# Antibody Fv design against an IS3/IS911 family transposase

The target is a bacterial transposase of the IS3/IS911 family, possibly a single domain of it. The site spans its N-terminal loop and several helices, and is rich in lysines.

Target sequence: MPRSYDKNFKAMIVNLIVNEKHSTIATANQFDIPLKTLEKWITAYNKDHNVFDEDYLSKEQQIIELKKRNSKLEKDNEILKKTITLLAKKE

Starting Fv: VH: QVQLQQSGAELVKPGASVKLSCKASGYTVTSSYMHWVKQRPGQGLEWIGEIDTSDGITNYNQIFEGKATLTVDKSSTTAYLQLSSLTSEDSAVYYCAREYDYSGYLAYWGQGTSVTVSS VL: DIVMTQSPSSLTVTAGEKVTMTCKSSQSLLSKYDNINYLTWYQQIPGQPPKLLIYWASNRYSGVPDRFTGSGSGTDFTLTISSVQAEDLAVYYCQNSGGDTDTFGVGTKLELK

Predicted complex (target, then binder):
Amino acid sequence: MPRSYDKNFKAMIVNLIVNEKHSTIATANQFDIPLKTLEKWITAYNKDHNVFDEDYLSKEQQIIELKKRNSKLEKDNEILKKTITLLAKKE
Amino acid sequence: QVQLQQSGAELVKPGASVKLSCKASGYTVTSSYMHWVKQRPGQGLEWIGEIDTSDGITNYNQIFEGKATLTVDKSSTTAYLQLSSLTSEDSAVYYCAREYDYSGYLAYWGQGTSVTVSS
Amino acid sequence: DIVMTQSPSSLTVTAGEKVTMTCKSSQSLLSKYDNINYLTWYQQIPGQPPKLLIYWASNRYSGVPDRFTGSGSGTDFTLTISSVQAEDLAVYYCQNSGGDTDTFGVGTKLELK
Repeated sequence: MPRSYDKNFKAMIVNLIVNEKHSTIATANQFDIPLKTLEKWITAYNKDHNVFDEDYLSKEQQIIELKKRNSKLEKDNEILKKTITLLAKKE
Repeated sequence: QVQLQQSGAELVKPGASVKLSCKASGYTVTSSYMHWVKQRPGQGLEWIGEIDTSDGITNYNQIFEGKATLTVDKSSTTAYLQLSSLTSEDSAVYYCAREYDYSGYLAYWGQGTSVTVSS
Repeated sequence: DIVMTQSPSSLTVTAGEKVTMTCKSSQSLLSKYDNINYLTWYQQIPGQPPKLLIYWASNRYSGVPDRFTGSGSGTDFTLTISSVQAEDLAVYYCQNSGGDTDTFGVGTKLELK
């Protein structure tokens, strides 16, 4: 059966190594995690300590989401401007 | 069994952005890595990066940081590669490839998407 | 980054000949803790995506003919084709997956006379 690791598990494992100073190698063996995969989790954590939070978005994904929101807001604003023009049409 | 279907060819202008897709079917894989690989005409394979499809966490080849952005939509089982600020150097075929069970090897490959940046 | 060096850059052989090509990594790809060499060989036929041939240095992927053999450990790896067939004309790439970033060799092109 393919292995599966959720964010809470990754966060717990990285805490054992980074904060509680357990051996990376011993931890990988004990929890059946390929050593290279565990090293990737540690690298990700060192780049951003929030990486395993449930609501985490990378800076690149945050920019994408903000651009999507901005585009929607611009579209909504244009609709509202047109609506105001129609409602103000009394001349 | 597992199939990776990539989006169609792109012809784009310099300075624009493009977003390529890679839809997985056949095998429900919610963990392990989807990789992206660039191949310029007549050239070898160049690793762009990887994304864990279970949580969207990425790891990039340093030379593609700022150029490539990997995202995933778990509900549609689709991974994405966005390329920004396109130049003629970005004209290539882009492959998605699926790592089997955190194994490090790429068992499944998409058919590739050709991106042509006209300058 | 781990540098992958493949040699030769190309081979021209007669069908039925034995072919050997090499891949060297700048750092060991052998994990002491699971005893896996994180080295993979791919075949790419012109106009097609790469196909997995050999994983973990020496394991033949499902459906790969037994004429393909991967060997080596640590930093030195070899792909051998015991009797080259016409359908084996391709570029062969090695890949490192033992470091933080994956890297490919530049490839070895196999041609028939």

All structures and binding outcomes here are computational estimates, and none has been measured. Numbering is sequential along each chain, and residues without a heavy-chain or light-chain label are the target's. Each round mutates the incumbent, the best design so far.

At the start, heavy-chain D52 and D55 form salt bridges with K10, heavy-chain E50 with K40, and heavy-chain D101 with R3. Heavy-chain I57 and Y102 and light-chain Y33 supply much of the packing.

Round 1 makes heavy-chain Y27P, D52G and Y102W, and ranks lower. No reliable pose emerges. Glycine cannot keep the salt bridge to K10, and tryptophan may crowd R3, Y5 and T37, but the effects cannot be separated.

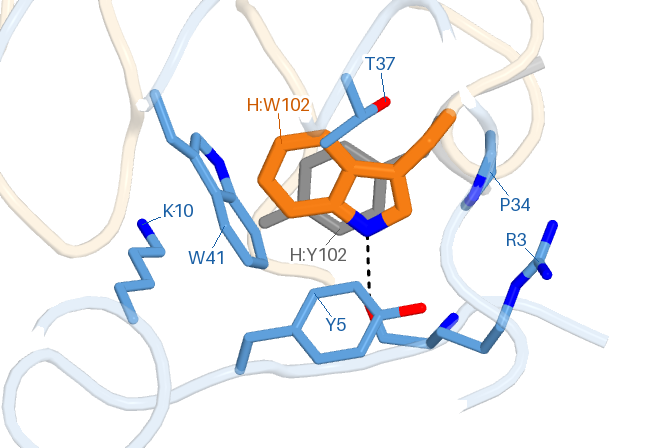
Heavy-chain Y102W near R3, Y5 and T37, with the old side chain gray, the new one orange and target residues blue. Dashes in these pictures mark polar contacts in a single prediction; the text goes by what most predictions agree on, which may be fewer bonds.

Round 2, heavy-chain V29I and S54G with light-chain G98N, ranks about level and is not kept. The serine only grazes Y5 and K10, and none of the replacements holds a steady contact. New contacts elsewhere, to K47 and T43, bring no net gain.

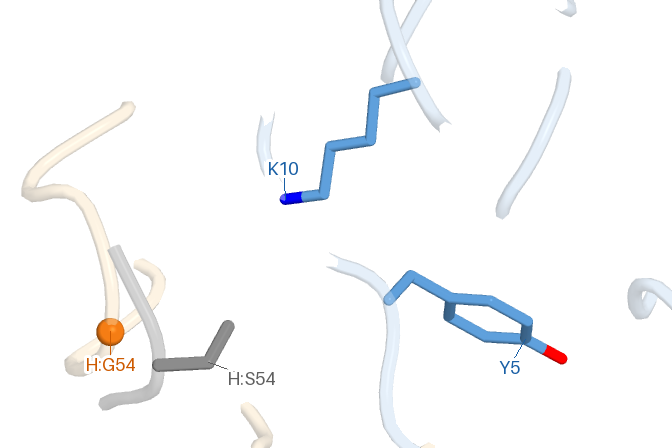
Heavy-chain S54G beside Y5 and K10.

Round 3 combines heavy-chain Y33N and D101Y with light-chain Y33F, and is predicted to bind worse. The model cannot place this variant confidently. Removing both the ring against K40 and the charge paired with R3 is a plausible cause.

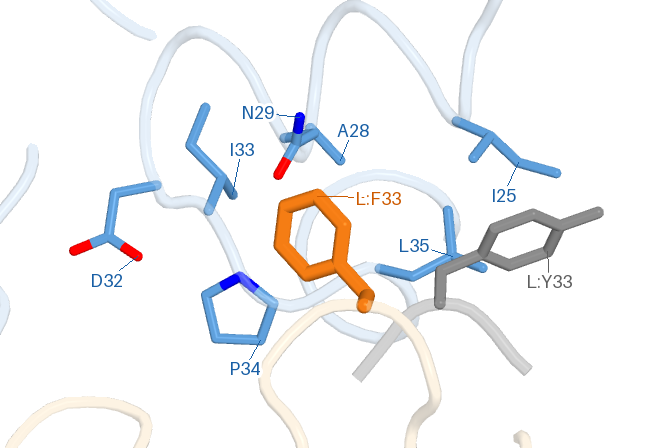
Light-chain Y33F near I25, N29 and L35.

In round 4, heavy-chain A107V and light-chain G98K are disfavored by the calculation. Neither original residue steadily touches the target and the new pose is uncertain, so contacts do not explain the result.

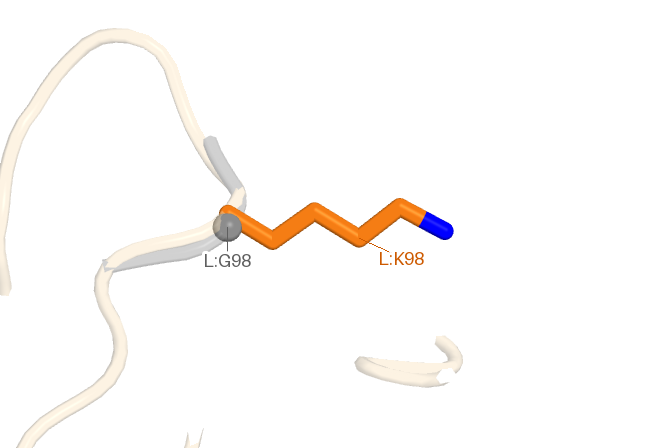
Light-chain G98K laid onto the incumbent's pose, with no target residue close enough to draw.

Round 5 tries heavy-chain D101Y and Y102S with light-chain Y33F; the ranking hardly moves and the incumbent stays. In a shifted pose, both heavy-chain residues leave R3 for P34, the serine hydrogen-bonds to T37, and the phenylalanine lies against T24 and L35. A new salt bridge from heavy-chain E99 to K40 may help offset the losses.

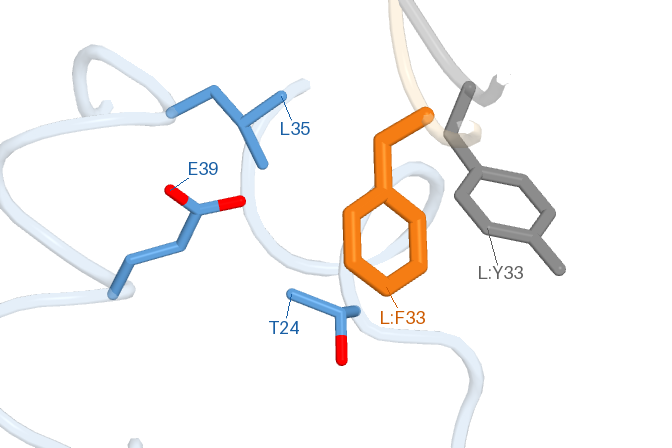
Light-chain Y33F near T24, L35 and E39, with the old binder laid onto the new pose.

Round 6, heavy-chain D52S and G56L, is expected to hurt. No dependable pose is found. Serine gives up the charge facing K10, while leucine adds bulk where glycine just reaches Q61.

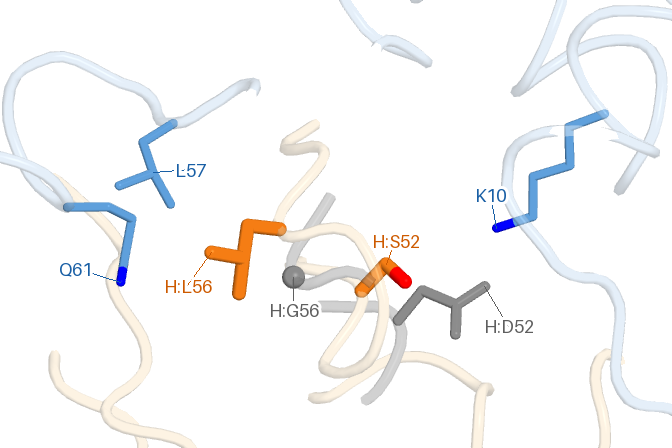
Heavy-chain G56L and D52S with K10, L57 and Q61.

Round 7 pairs heavy-chain D101E with light-chain Y33D and ranks about the same, leaving the incumbent in place. The longer glutamate loses the bonds to R3, and the new aspartate trades packing on I25 for a hydrogen bond to the L35 backbone. Gains elsewhere, including a salt bridge from heavy-chain D73 to K68, may compensate.

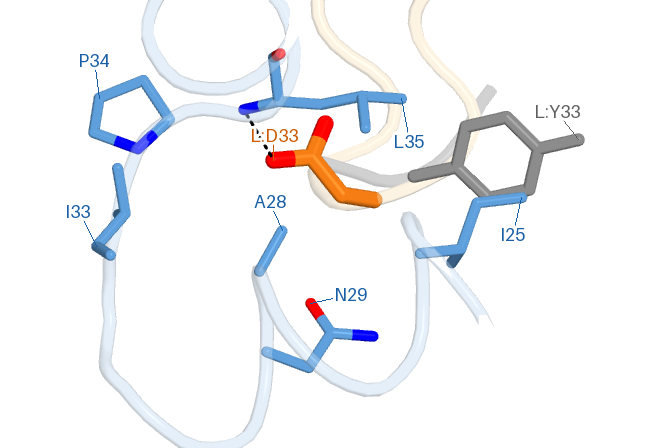
Light-chain Y33D beside I25, P34 and L35.

With heavy-chain S54R and Y102R, round 8 is less likely to bind, by the model. Its pose is unresolved, but the original residues lie by K10 and R3, where arginines could meet charge repulsion.

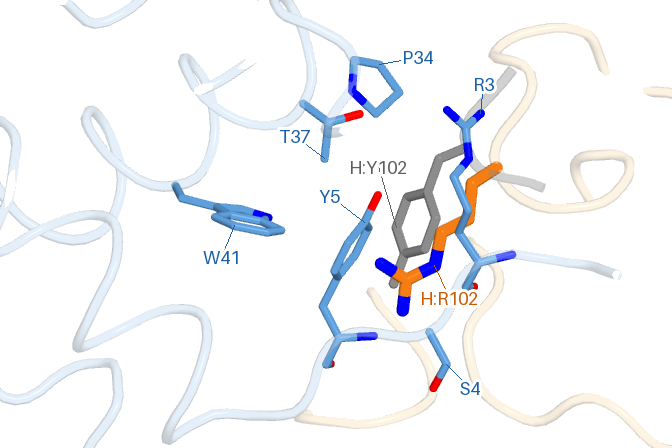
Heavy-chain Y102R laid onto the incumbent's pose, near R3, Y5 and T37.

Round 9 introduces heavy-chain Y27K and G104K, and ranks lower. The original residues only brush P2 and K36, and the variant has no trustworthy pose. Extra positive charge probably suits this basic surface poorly.

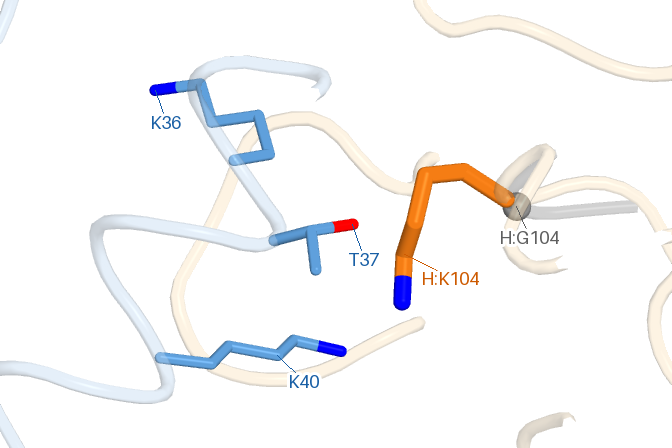
Heavy-chain G104K near K36, T37 and K40.

Round 10, heavy-chain D101Y and Y102D, is predicted to bind worse, with no settled pose. The acid paired with R3 and the ring against Y5 are both replaced. Round 5 tolerates the same heavy-chain D101Y, so suspicion falls on the new aspartate, although the light chains also differ.

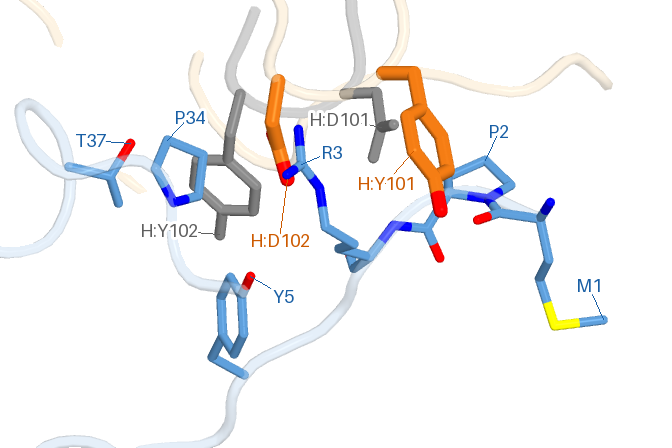
Heavy-chain Y102D and D101Y laid onto the incumbent's pose, near P2, R3, Y5 and T37.

Round 11 makes heavy-chain S54N and light-chain S97L, ranks far higher and becomes the incumbent. Both serines make only marginal contact. The asparagine's longer amide side chain hydrogen-bonds to the Y5 backbone, and the leucine makes a backbone hydrogen bond to K36. Heavy-chain N59 also gains a bond to the K40 backbone, while heavy-chain D101 loses some contact with P2 and R3. Either mutation, or both, could drive the gain.

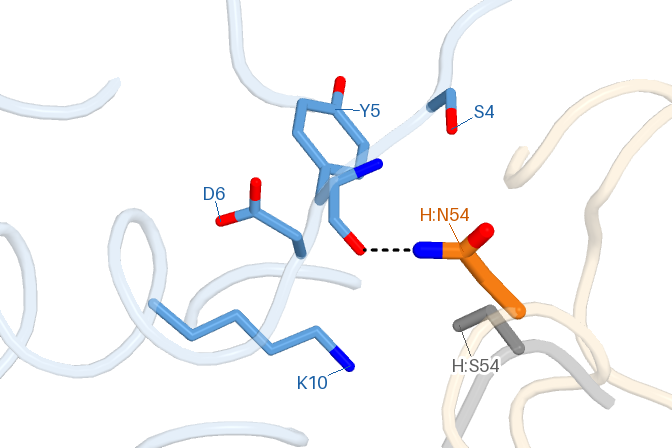
Heavy-chain S54N among S4, Y5, D6 and K10.

In round 12, heavy-chain D55G and N59Q with light-chain Y33I are strongly disfavored. The Fv adopts a different pose. The isoleucine rests on I25 and L35, but the glycine loses K7 and the K10 salt bridge, and the glutamine loses K40 and T43. Those heavy-chain losses seem the likelier cause.

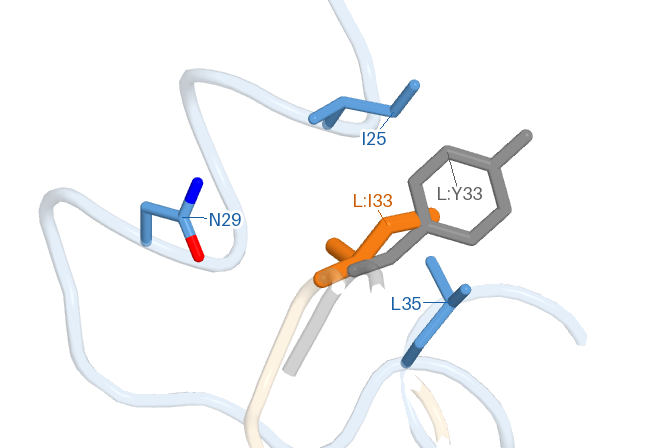
Light-chain Y33I near I25, N29 and L35, with the old binder laid onto the new pose.

Round 13, heavy-chain S31Q and light-chain G98D, is predicted to bind better, and both mutations carry forward. The aspartate turns a glancing contact with K36 into a salt bridge, despite the like charge of nearby E39, while the glutamine only skims R3. The bridge may not explain the gain, since light-chain D102 loses its own to K36, backbone bonds to that lysine disappear, and the heavy-chain framework gains contacts with Q61.

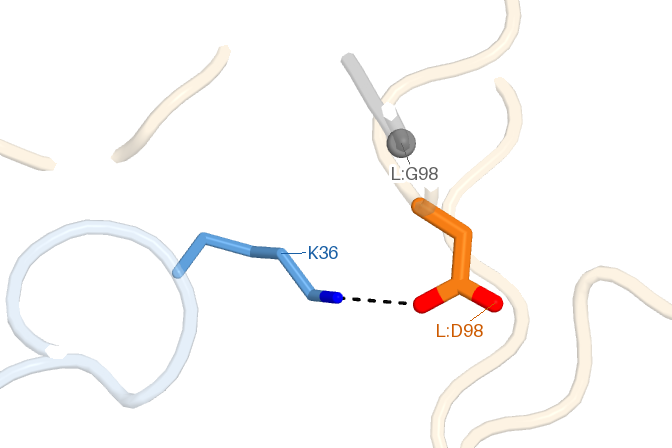
Light-chain G98D beside K36.

Round 14 tests heavy-chain I57R and light-chain S31P, and ranks far lower. No convincing pose results. Arginine would put a charge where isoleucine nestles against K7 and the hydrophobic V51 and F52, and proline may distort the loop near L35.

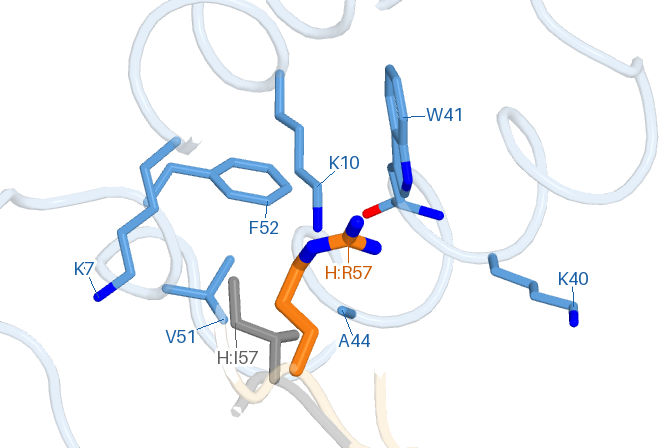
Heavy-chain I57R laid onto the incumbent's pose, near K7, V51 and F52.

Round 15, heavy-chain N54M and Y102V, is much less likely to bind, by the model, and its placement is unclear. Methionine lacks the amide that bonds to the Y5 backbone, and valine is unlikely to span R3, Y5 and T37 as the ring does.

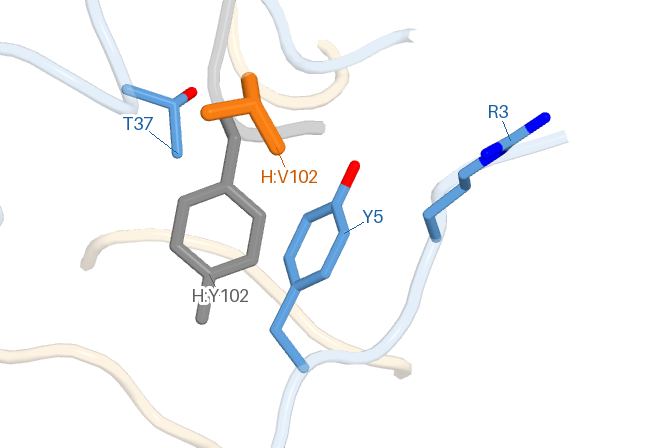
Heavy-chain Y102V with R3, Y5 and T37.

Round 16 combines heavy-chain H35W and Y102F with light-chain D34E, ranks higher and replaces the incumbent. Phenylalanine keeps the tyrosine's contacts, suggesting the hydroxyl is dispensable, and tryptophan, like the histidine, hardly reaches K40. The longer glutamate now packs against L35 and hydrogen-bonds to its backbone, the clearest local gain, though it is not tested alone. Heavy-chain Q31 bonds to S4 and takes over the Y5 backbone from heavy-chain N54.

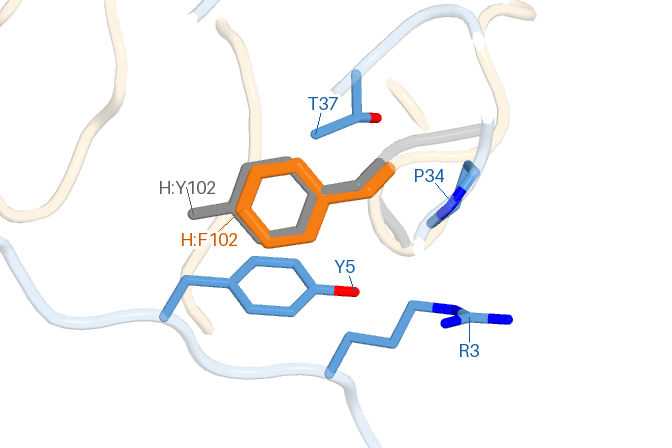
Heavy-chain Y102F among R3, Y5, P34 and T37.

Round 17, heavy-chain I57F and F102Y with light-chain Y33D, is predicted to bind far worse. The pose shifts: the new phenylalanine leaves K7 and reaches W41 and A44, the tyrosine loses T37, and the aspartate stays on I25. Heavy-chain Q31 and N59 lose their hydrogen bonds, though others form nearby. The other two substitutions appear in earlier tolerated designs, so the bulk of heavy-chain F57 is the likeliest cause.

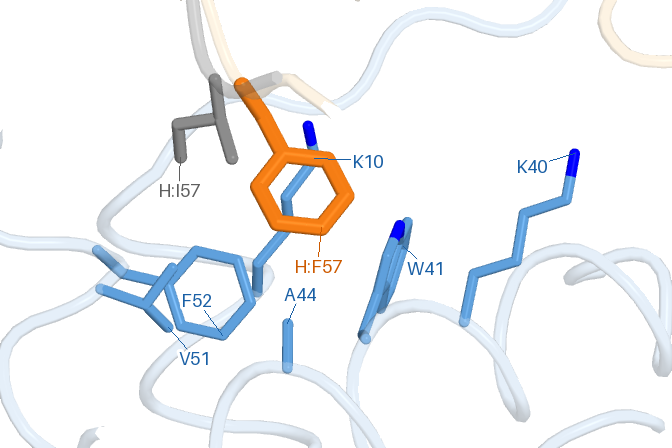
Heavy-chain I57F near W41, A44, V51 and F52, with the old binder laid onto the new pose.

The best design is that of round 16, which ranks far above the start and has a confidently predicted interface. It carries heavy-chain S31Q, H35W, S54N and Y102F, and light-chain D34E, S97L and G98D.

Final Fv: VH: QVQLQQSGAELVKPGASVKLSCKASGYTVTQSYMWWVKQRPGQGLEWIGEIDTNDGITNYNQIFEGKATLTVDKSSTTAYLQLSSLTSEDSAVYYCAREYDFSGYLAYWGQGTSVTVSS VL: DIVMTQSPSSLTVTAGEKVTMTCKSSQSLLSKYENINYLTWYQQIPGQPPKLLIYWASNRYSGVPDRFTGSGSGTDFTLTISSVQAEDLAVYYCQNLDGDTDTFGVGTKLELK

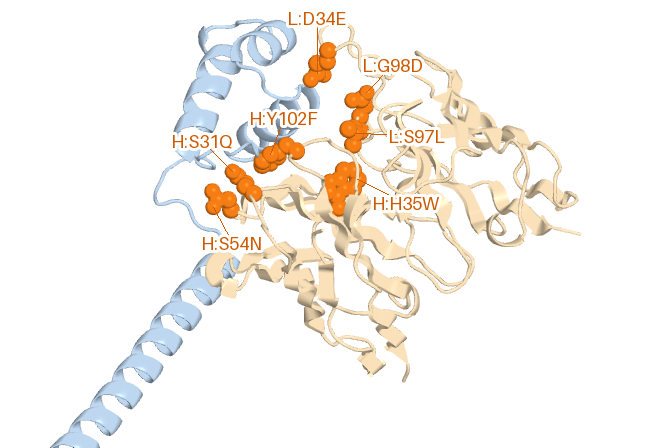
The whole final complex, target pale blue and binder pale orange, with side chains that differ from the start as orange spheres.

The predictions favor acids facing the target's lysines: heavy-chain D52 and D55 at K10, heavy-chain E50 and E99 at K40, and light-chain D98 at K36. They also favor polar side chains that reach the target backbone, as heavy-chain Q31 or N54 does at Y5, heavy-chain N59 at K40 and light-chain E34 at L35. The preferred packing uses a moderate-sized hydrophobe at heavy-chain 57 against V51 and F52, and a six-membered aromatic ring at heavy-chain 102 across R3, Y5 and T37, with the heavy-chain framework resting on E60, Q61 and I64.

The calculation disfavors designs that add lysine or arginine, remove the acids at K10, or enlarge heavy-chain I57. Since every round changes several residues, each preference at a single position remains an inference.